Our target is an acyl carrier protein from Betaproteobacteria: MTTKIQSPASTSNTSIIAAPIVSKPNSVEQVSERIKFLLTKYLQEERHDFTEPIEDDMSFDYIGLDSLARVNLLVGLEKECGVSLDPTAAYDFVTVRALSEFVWSVVSGTPMDIKKVLEI

We start from this 93-residue minibinder: SKEELEILLEIIDKLLKLADELIKSASPEEKIIIKIRFKRKVEDSIENLGIEEGKKFFKELKSIDIDKDNIIEVANILINYRYKVKKELKKEQ

The two are predicted to dock like this:
Amino acid sequence: MTTKIQSPASTSNTSIIAAPIVSKPNSVEQVSERIKFLLTKYLQEERHDFTEPIEDDMSFDYIGLDSLARVNLLVGLEKECGVSLDPTAAYDFVTVRALSEFVWSVVSGTPMDIKKVLEI
Amino acid sequence: SKEELEILLEIIDKLLKLADELIKSASPEEKIIIKIRFKRKVEDSIENLGIEEGKKFFKELKSIDIDKDNIIEVANILINYRYKVKKELKKEQ
């Protein structure tokens, strides 16, 4: 007499939830990280010659972003941040930090800190 | 040299502070004073700066009559140049 049924372990229970969720950033630093993510992806796909790490004060002219790349950056930021953005904003906010402050002002509903945008 | 690049950064930061003041200014009298200080600082920098690339930059900047309609563009020109100077200073260190 014996019957021992062995159930295979379900995998797991992981506590991991698989569904992706667009979430609004909680800080200007999270906006900066999303800008850097989008820029890194663009550089890996389109500008293999640019290998420097992306820094907050780095200018989009230094990176060499053309008009299409700047528009695509803003389109990607709308998706990543869940907000509506002027697609030409990377012409008014020309560094990672300046664009981060602009996008954070839209997300948070608070005025931009112009001194941070100018880094003065 | 390192010292000359640091002076150049200080000049750019002062010009950006004047741009911020122009953006915030409420009266025509304030705007006139800020524009005069900006122009004077650019002219002083051309005459006194030891770095030829910096002099050339400020000669080109001098040709722009700043006002409320172009001050963001002028600030972006300054911000882009400041990044170049910062990169050059990092090489000196």
């Amino acid at each position: 007499m014996t019957t021992k049924i062995q159930s295979p372990a379900s995998t797991s229970n992981t506590s991991i939830i698989a569904a992706p969720i667009v979430s609004k950033p909680n800080s200007v630093e999270q906006v900066s990280e999303r800008i850097k993510f989008l820029l890194t992806k663009y550089l890996q796909e389109e500008r293999h010659d640019f290998t420097e790490p992306i820094e907050d004060d780095m200018s989009f002219d230094y990176i060499g972003l053309d008009s299409l790349a700047r528009v695509n950056l803003l389109v990607g930021l709308e998706k990543e941040c869940g907000v509506s953005l002027d697609p030409t904003a990377a012409y008014d906010f020309v560094t990672v930090r300046a664009l981060s402050e602009f996008v954070w002002s839209v997300v948070s509903g608070t005025p931009m800190d112009i001194k941070k945008v100018l880094e003065i | 040299s390192k010292e000359e690049l640091e002076i150049l950064l200080e000049i750019i930061d002062k010009l950006l502070k004047l741009a911020d003041e122009l953006i915030k200014s409420a009266s025509p009298e304030e705007k006139i004073i800020i524009k005069i200080r900006f122009k004077r600082k650019v002219e002083d920098s051309i005459e006194n700066l030891g770095i030829e690339e910096g002099k050339k930059f400020f000669k080109e900047l001098k040709s722009i009559d700043i006002d409320k309609d172009n001050i963001i563009e002028v600030a972006n020109i300054l911000i882009n140049y400041r990044y170049k100077v910062k990169k050059e200073l990092k090489k000196e260190q």

The site mixes acidic target residues, including Glu52, Glu55, Asp57, Asp61 and Glu119, with the greasier Met58, Tyr62, Val94, Leu118 and Ile120, and the positive Lys115. The binder faces it with helices 1 and 4. Each round changes the baseline, meaning the best binder so far. All the structures and binding effects here are computed, and none has been tested experimentally.

We begin with asparagine 80 to aspartate, which likely disfavors complex formation strongly. In the baseline, Asn80 on helix 4 hydrogen-bonds to the target's Ser59 and Asp61. The variant has no reliable bound pose, so we have to infer the cause: aspartate gives up the amide's hydrogen-bond donor and would put a negative charge beside Asp61.

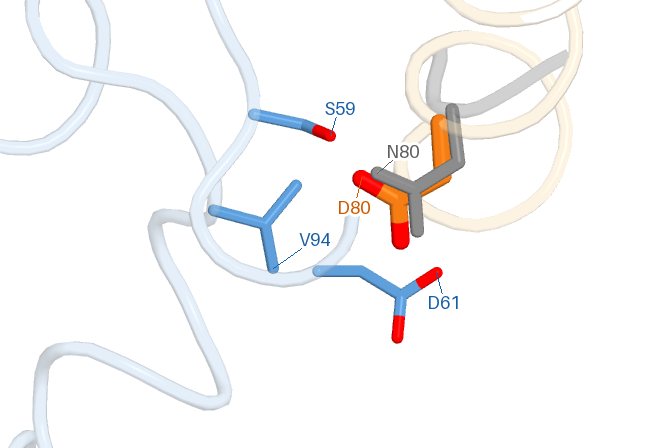
Asparagine 80 to aspartate, with the old side chain gray, the new one orange, and target residues Ser59, Asp61 and Val94 blue. In every panel, a dashed line is a polar contact in that particular model; the text goes by what most predictions agree on, which may be fewer bonds.

Next come aspartate 13 to lysine, aspartate 20 to isoleucine and lysine 87 to tryptophan. Predicted affinity is far lower than the baseline's. On helix 1, Asp13 only grazes the target, while Asp20 rests on its Leu118 and Ile120. On helix 4, Lys87 forms a salt bridge with target Glu52, which tryptophan cannot replace. That may matter, but the variant's placement is too uncertain to tell.

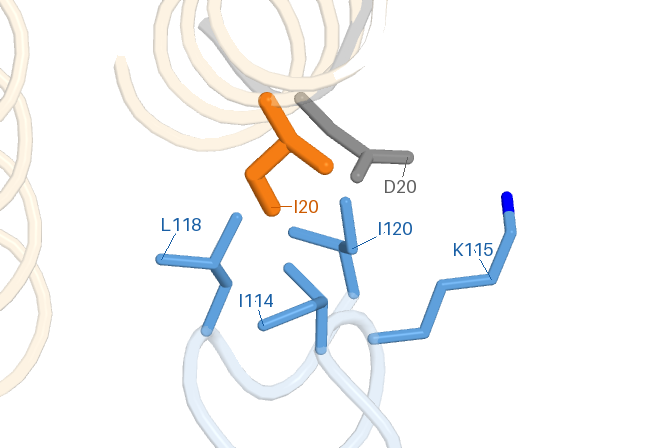
Aspartate 20 to isoleucine, overlaid on the baseline pose near target Leu118 and Ile120.

The variant with lysine 17 to tyrosine, lysine 24 to tryptophan and lysine 87 to histidine is predicted to bind much worse. Originally, helix 1 sets Lys17 against target Ile120 and Lys24 near the like-charged target Lys115. No convincing complex emerges afterward. Histidine, being shorter and mostly neutral, would probably be a poor partner for target Glu52.

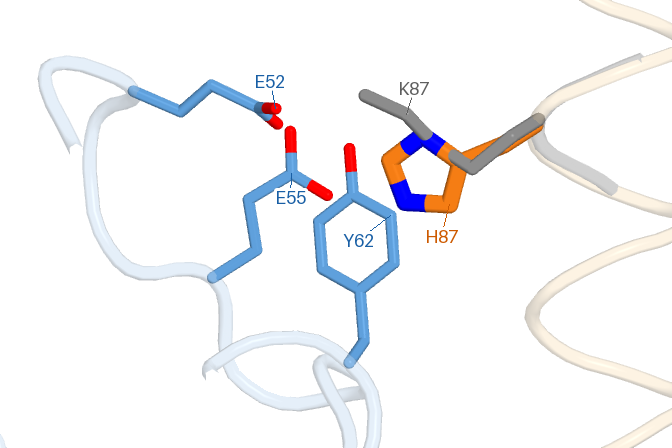
Lysine 87 to histidine, overlaid on the baseline pose near target Glu52, Glu55 and Tyr62.

With aspartate 20 to alanine, arginine 82 to valine and lysine 90 to histidine, modeled binding is far worse. From helix 4, Arg82 hydrogen-bonds to the target backbone at Leu118 and Glu119 and pairs with Glu119's charge, while Lys90 pairs with target Glu55. We get no trustworthy new contacts, but removing positive charges opposite these acids is a plausible cost.

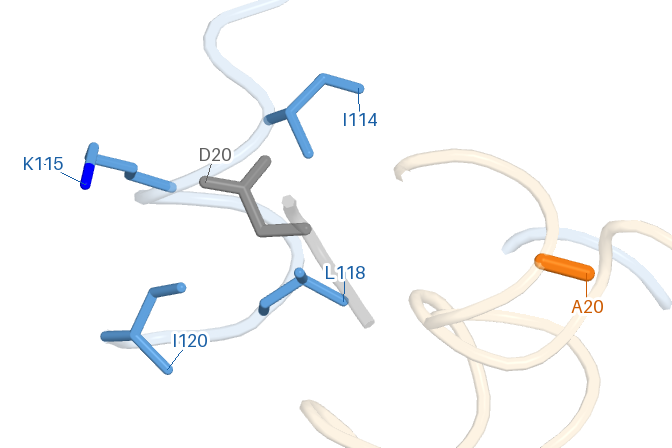
Aspartate 20 to alanine, overlaid on the baseline pose beside target Leu118 and Ile120.

Now take aspartate 13 to lysine, isoleucine 72 to lysine and isoleucine 79 to valine. Together they likely favor complex formation, and they become our baseline. On helix 4, the smaller Val79 still meets target Val94 but loses Leu118, and position 72 gives up a faint touch on target Asp92. Lys13 merely brushes target Ile120. These contacts don't explain the gain.

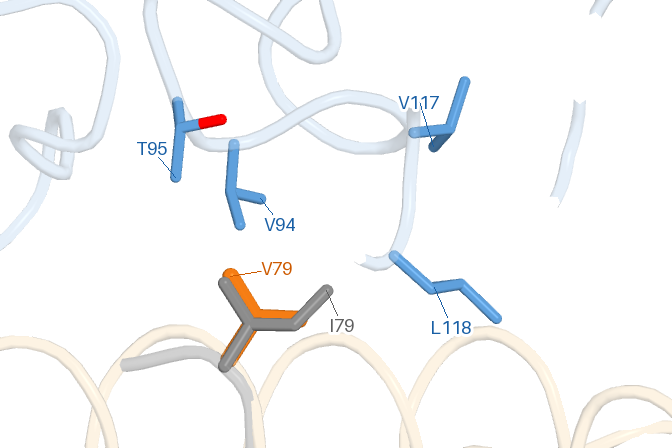
Isoleucine 79 to valine, beside target Val94, Thr95, Val117 and Leu118.

For leucine 16 to phenylalanine, aspartate 20 to tyrosine and lysine 90 to glycine, computed affinity is far lower. Leu16 and Asp20 on helix 1 both lean on target Ile120, and the variant finds no clear seat. Aromatic rings might crowd that spot, while glycine removes the bridge to target Glu55 and could loosen helix 4.

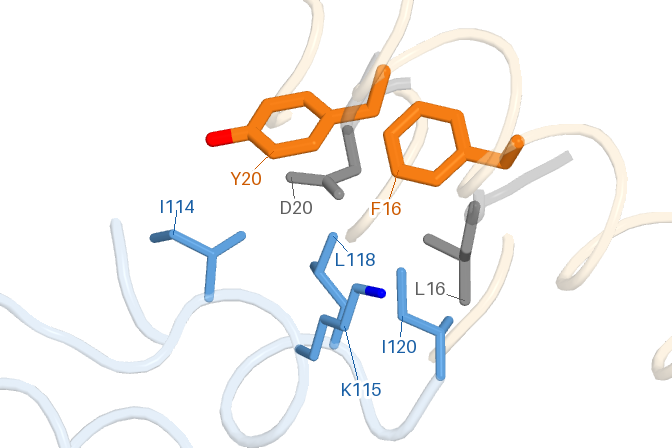
Aspartate 20 to tyrosine and leucine 16 to phenylalanine, overlaid on the baseline pose near target Leu118 and Ile120.

This round combines asparagine 76 to tyrosine, arginine 82 to valine and tyrosine 83 to histidine, and the variant is expected to bind much worse. All sit on helix 4. Asn76 hydrogen-bonds to the target backbone at Tyr91 and Asp92, Arg82 does so at Leu118, and Tyr83 lies against target Asp57, Met58 and Tyr62. The new pose is unresolved, and disturbing any of these could be responsible.

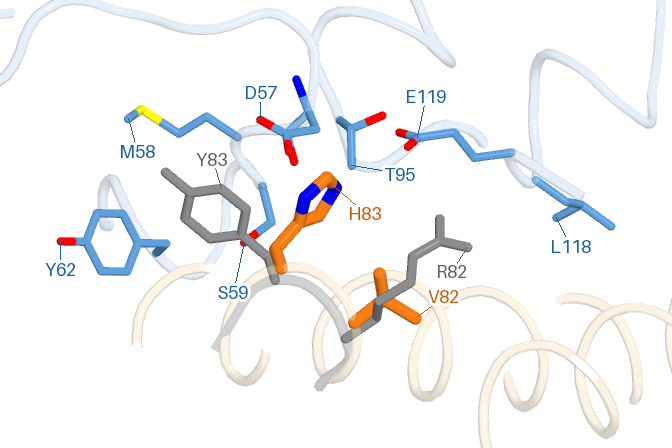
Tyrosine 83 to histidine and arginine 82 to valine, overlaid on the baseline pose near target Met58, Tyr62, Leu118 and Glu119.

With lysine 24 to glutamate alone, predicted binding is better. Lys24 hardly touched the target's Lys115, whereas Glu24 forms a salt bridge with it. The natural inference is that we have traded repulsion for attraction. The binder's Arg82 also regains a hydrogen bond to the backbone of target Glu119. We carry this change forward.

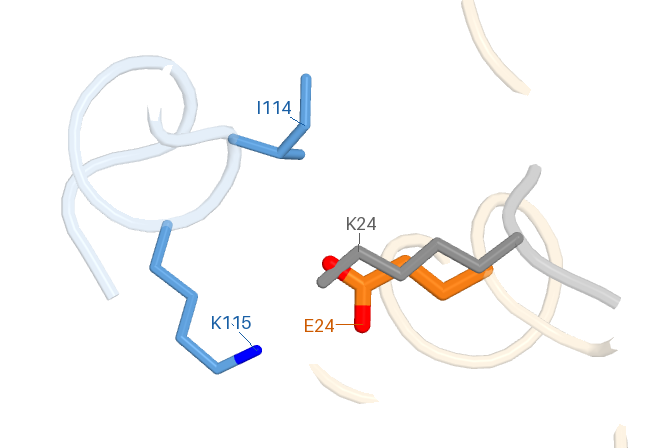
Lysine 24 to glutamate, beside target Ile114 and Lys115.

Aspartate 20 to asparagine, glutamate 24 to lysine and tyrosine 83 to tryptophan together likely disfavor complex formation by a wide margin. Trp83 covers the same target residues as the tyrosine did. But Asp20 and Glu24 both paired with target Lys115, and neither replacement does. Lost charge pairing is a reasonable suspect, though we can't clear the larger ring.

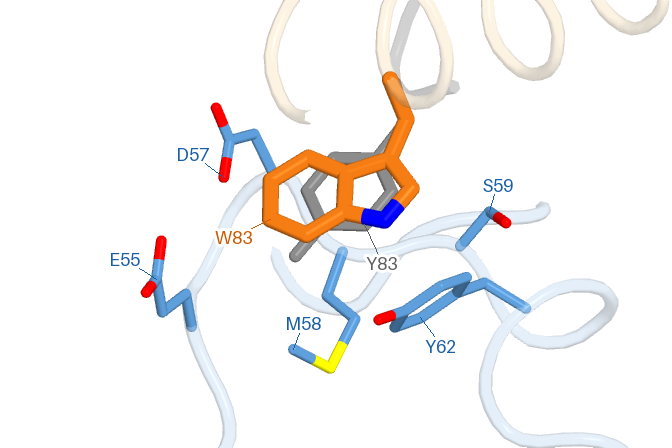
Tyrosine 83 to tryptophan, beside target Asp57, Met58 and Tyr62.

What about aspartate 20 to leucine? Predicted affinity is similar, and the baseline stays. Leu20 nestles against target Ile114, Lys115 and Ile120, while the salt bridges from binder positions 20 and 24 to Lys115 disappear. Added nonpolar contact seems to roughly repay the lost attraction.

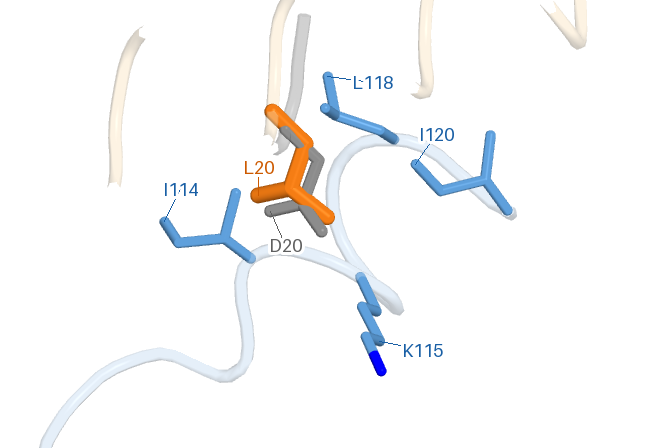
Aspartate 20 to leucine, among target Ile114, Lys115, Leu118 and Ile120.

The variant carrying aspartate 20 to asparagine, valine 79 to alanine and arginine 82 to lysine is predicted to bind far worse. It cannot be placed with confidence. Asparagine lacks the charge that engaged target Lys115, alanine may be too small to reach target Val94, and lysine offers the target backbone fewer donors than arginine. We can't separate those effects here.

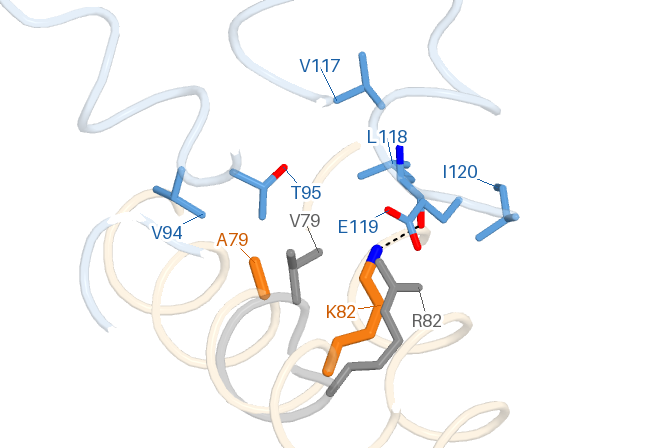
Arginine 82 to lysine and valine 79 to alanine, near target Val94, Leu118 and Glu119.

With aspartate 20 to proline, modeled binding is worse. Pro20 touches target Ile114, Leu118 and Ile120, but the bridges to Lys115 are gone and the binder's Leu16 comes off Ile120. Leucine lost those bridges too, without a net penalty, so proline's tendency to distort a helix may make the difference.

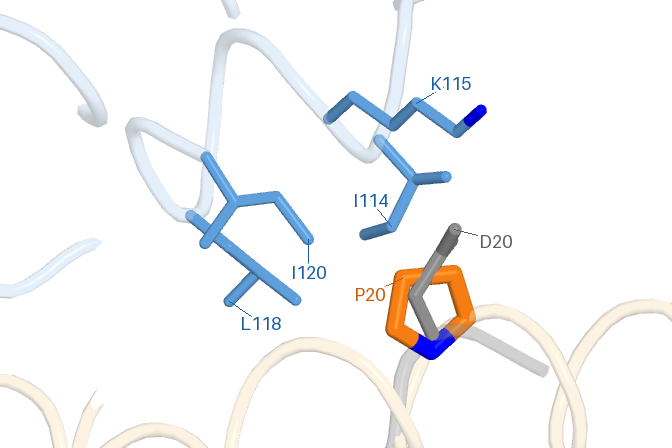
Aspartate 20 to proline, among target Ile114, Lys115, Leu118 and Ile120.

Aspartate 67 to serine likely disfavors complex formation strongly. This position lies in a binder loop, and neither side chain makes lasting contact with the target. Perhaps the aspartate supports the binder's own shape, but the contacts offer no explanation.

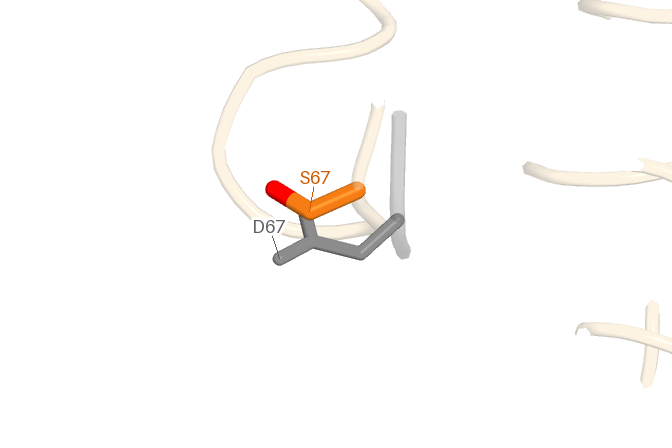
Aspartate 67 to serine, with no target residue near enough to draw.

For lysine 13 to arginine, isoleucine 33 to lysine and arginine 82 to lysine, computed affinity is higher, and all three enter the baseline. Arg13 still only skims target Ile120, and position 33, on helix 2, has no stable target contact either way. Lys82 keeps the backbone hydrogen bond to target Glu119 but drops arginine's other interactions. Meanwhile, the binder's Asp20 and Val79 settle onto target Leu118. That packing may help, though no single change can claim it.

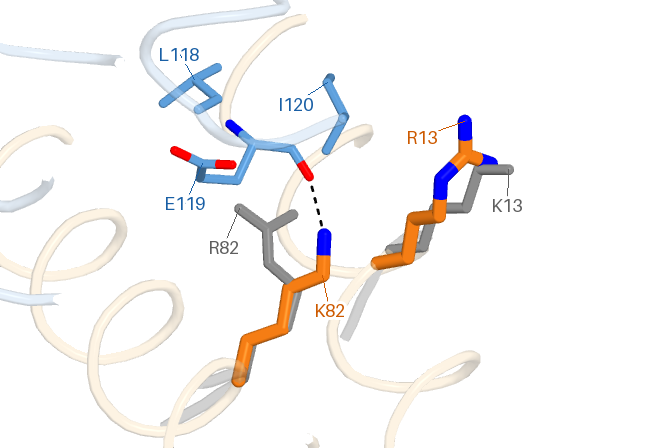
Arginine 82 to lysine and lysine 13 to arginine, near target Leu118, Glu119 and Ile120.

The variant with arginine 13 to glycine, tyrosine 83 to proline and lysine 87 to tyrosine is expected to bind much worse. In the baseline, Tyr83 hydrogen-bonds to target Glu55 besides covering Asp57, Met58 and Tyr62, and Lys87 engages target Glu52 and Tyr62. No dependable pose remains. Losing that ring and that charge could hurt, as could putting glycine and proline into helices.

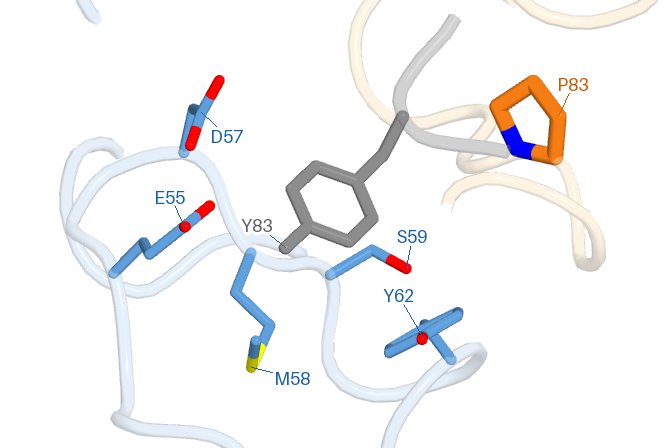
Tyrosine 83 to proline, overlaid on the baseline pose near target Glu55, Asp57, Met58 and Tyr62.

With lysine 17 to serine, aspartate 69 to valine and lysine 84 to arginine, predicted binding is better, and we keep the set. On helix 4, Lys84 had no persistent target partner. Arg84 forms a salt bridge with target Asp61, hydrogen-bonds to its backbone and lies against Tyr62, a job suited to arginine's flat, charged tip. That looks like the explanation, but it isn't isolated. Ser17 largely lets go of target Ile120, loop position 69 remains unengaged, and the binder's Ile23 now reaches target Leu118.

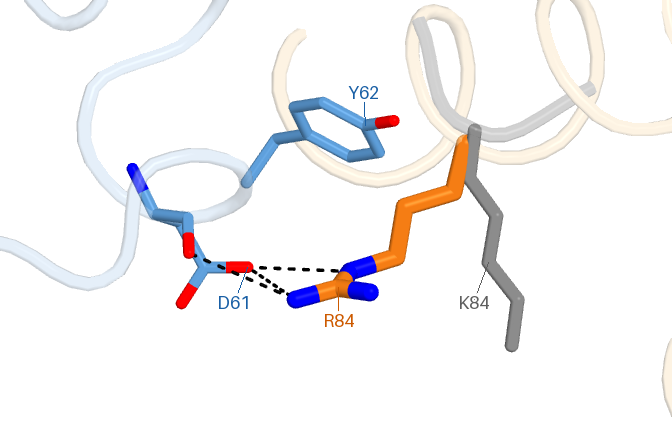
Lysine 84 to arginine, beside target Asp61 and Tyr62.

For aspartate 20 to tyrosine, glutamate 24 to aspartate and lysine 82 to methionine, predicted affinity is far lower. The bound arrangement is uncertain, so consider what the old residues did. Asp20 paired with target Lys115, which tyrosine cannot do by charge. Glu24 reached target Lys115 and Ile114, where aspartate may fall short. And methionine's side chain cannot donate Lys82's hydrogen bond to target Glu119.

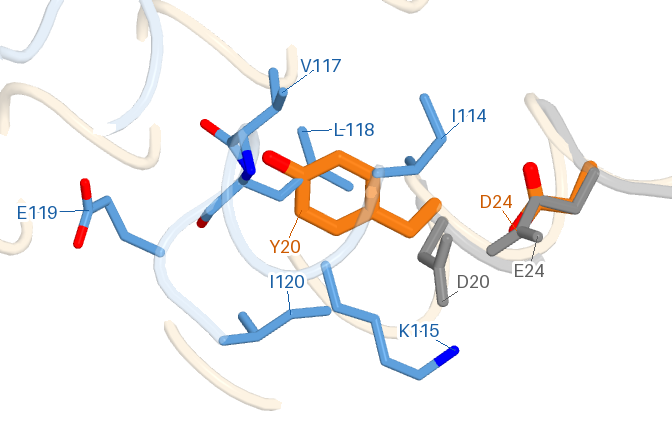
Aspartate 20 to tyrosine and glutamate 24 to aspartate, overlaid on the baseline pose near target Ile114, Lys115, Leu118 and Ile120.

So our best design is the baseline that gained Ser17, Val69 and Arg84, on top of Arg13, Glu24, Lys33, Lys72, Val79 and Lys82. Its interface is modeled with confidence, and it is predicted to bind far better than the start.

Here is its sequence: SKEELEILLEIIRKLLSLADELIESASPEEKIKIKIRFKRKVEDSIENLGIEEGKKFFKELKSIDIDKVNIKEVANILVNYKYRVKKELKKEQ

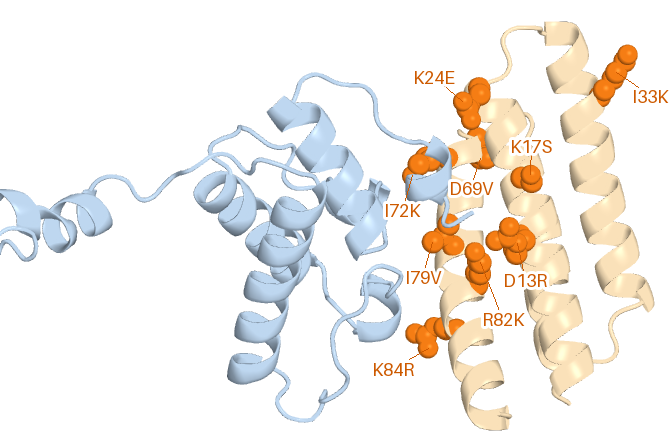
The whole final complex, with the target pale blue, the binder pale orange, and side chains that differ from the start as orange spheres.

What does this target want from a binder? On helix 1, the predictions favor negative charge facing target Lys115, most clearly glutamate at 24. Position 20 can offer either aspartate's charge or leucine's packing, while the binder's Leu16 and Ile23 cover target Ile120 and Leu118.

On helix 4, they favor hydrogen-bond donors toward the target backbone: Lys72 at Asp92, Asn76 at Tyr91 and Asp92, and Lys82 at Glu119. They also favor a neutral amide at 80 by target Ser59 and Asp61, a branched nonpolar residue at 79 over target Val94, and tyrosine at 83 against target Met58 and Tyr62. Positive charges complete the face, with the binder's Arg84, Lys86 and Lys87 meeting target Asp61, Asp57 and Glu52. Many of these preferences rest on modeled contacts or grouped changes, so hold them loosely.

The clearest things to avoid, going by predictions for single changes, are aspartate at 80, proline at 20 and serine in place of Asp67. Combinations that strip positive charges from the contact face of helix 4 also consistently fare poorly in these models.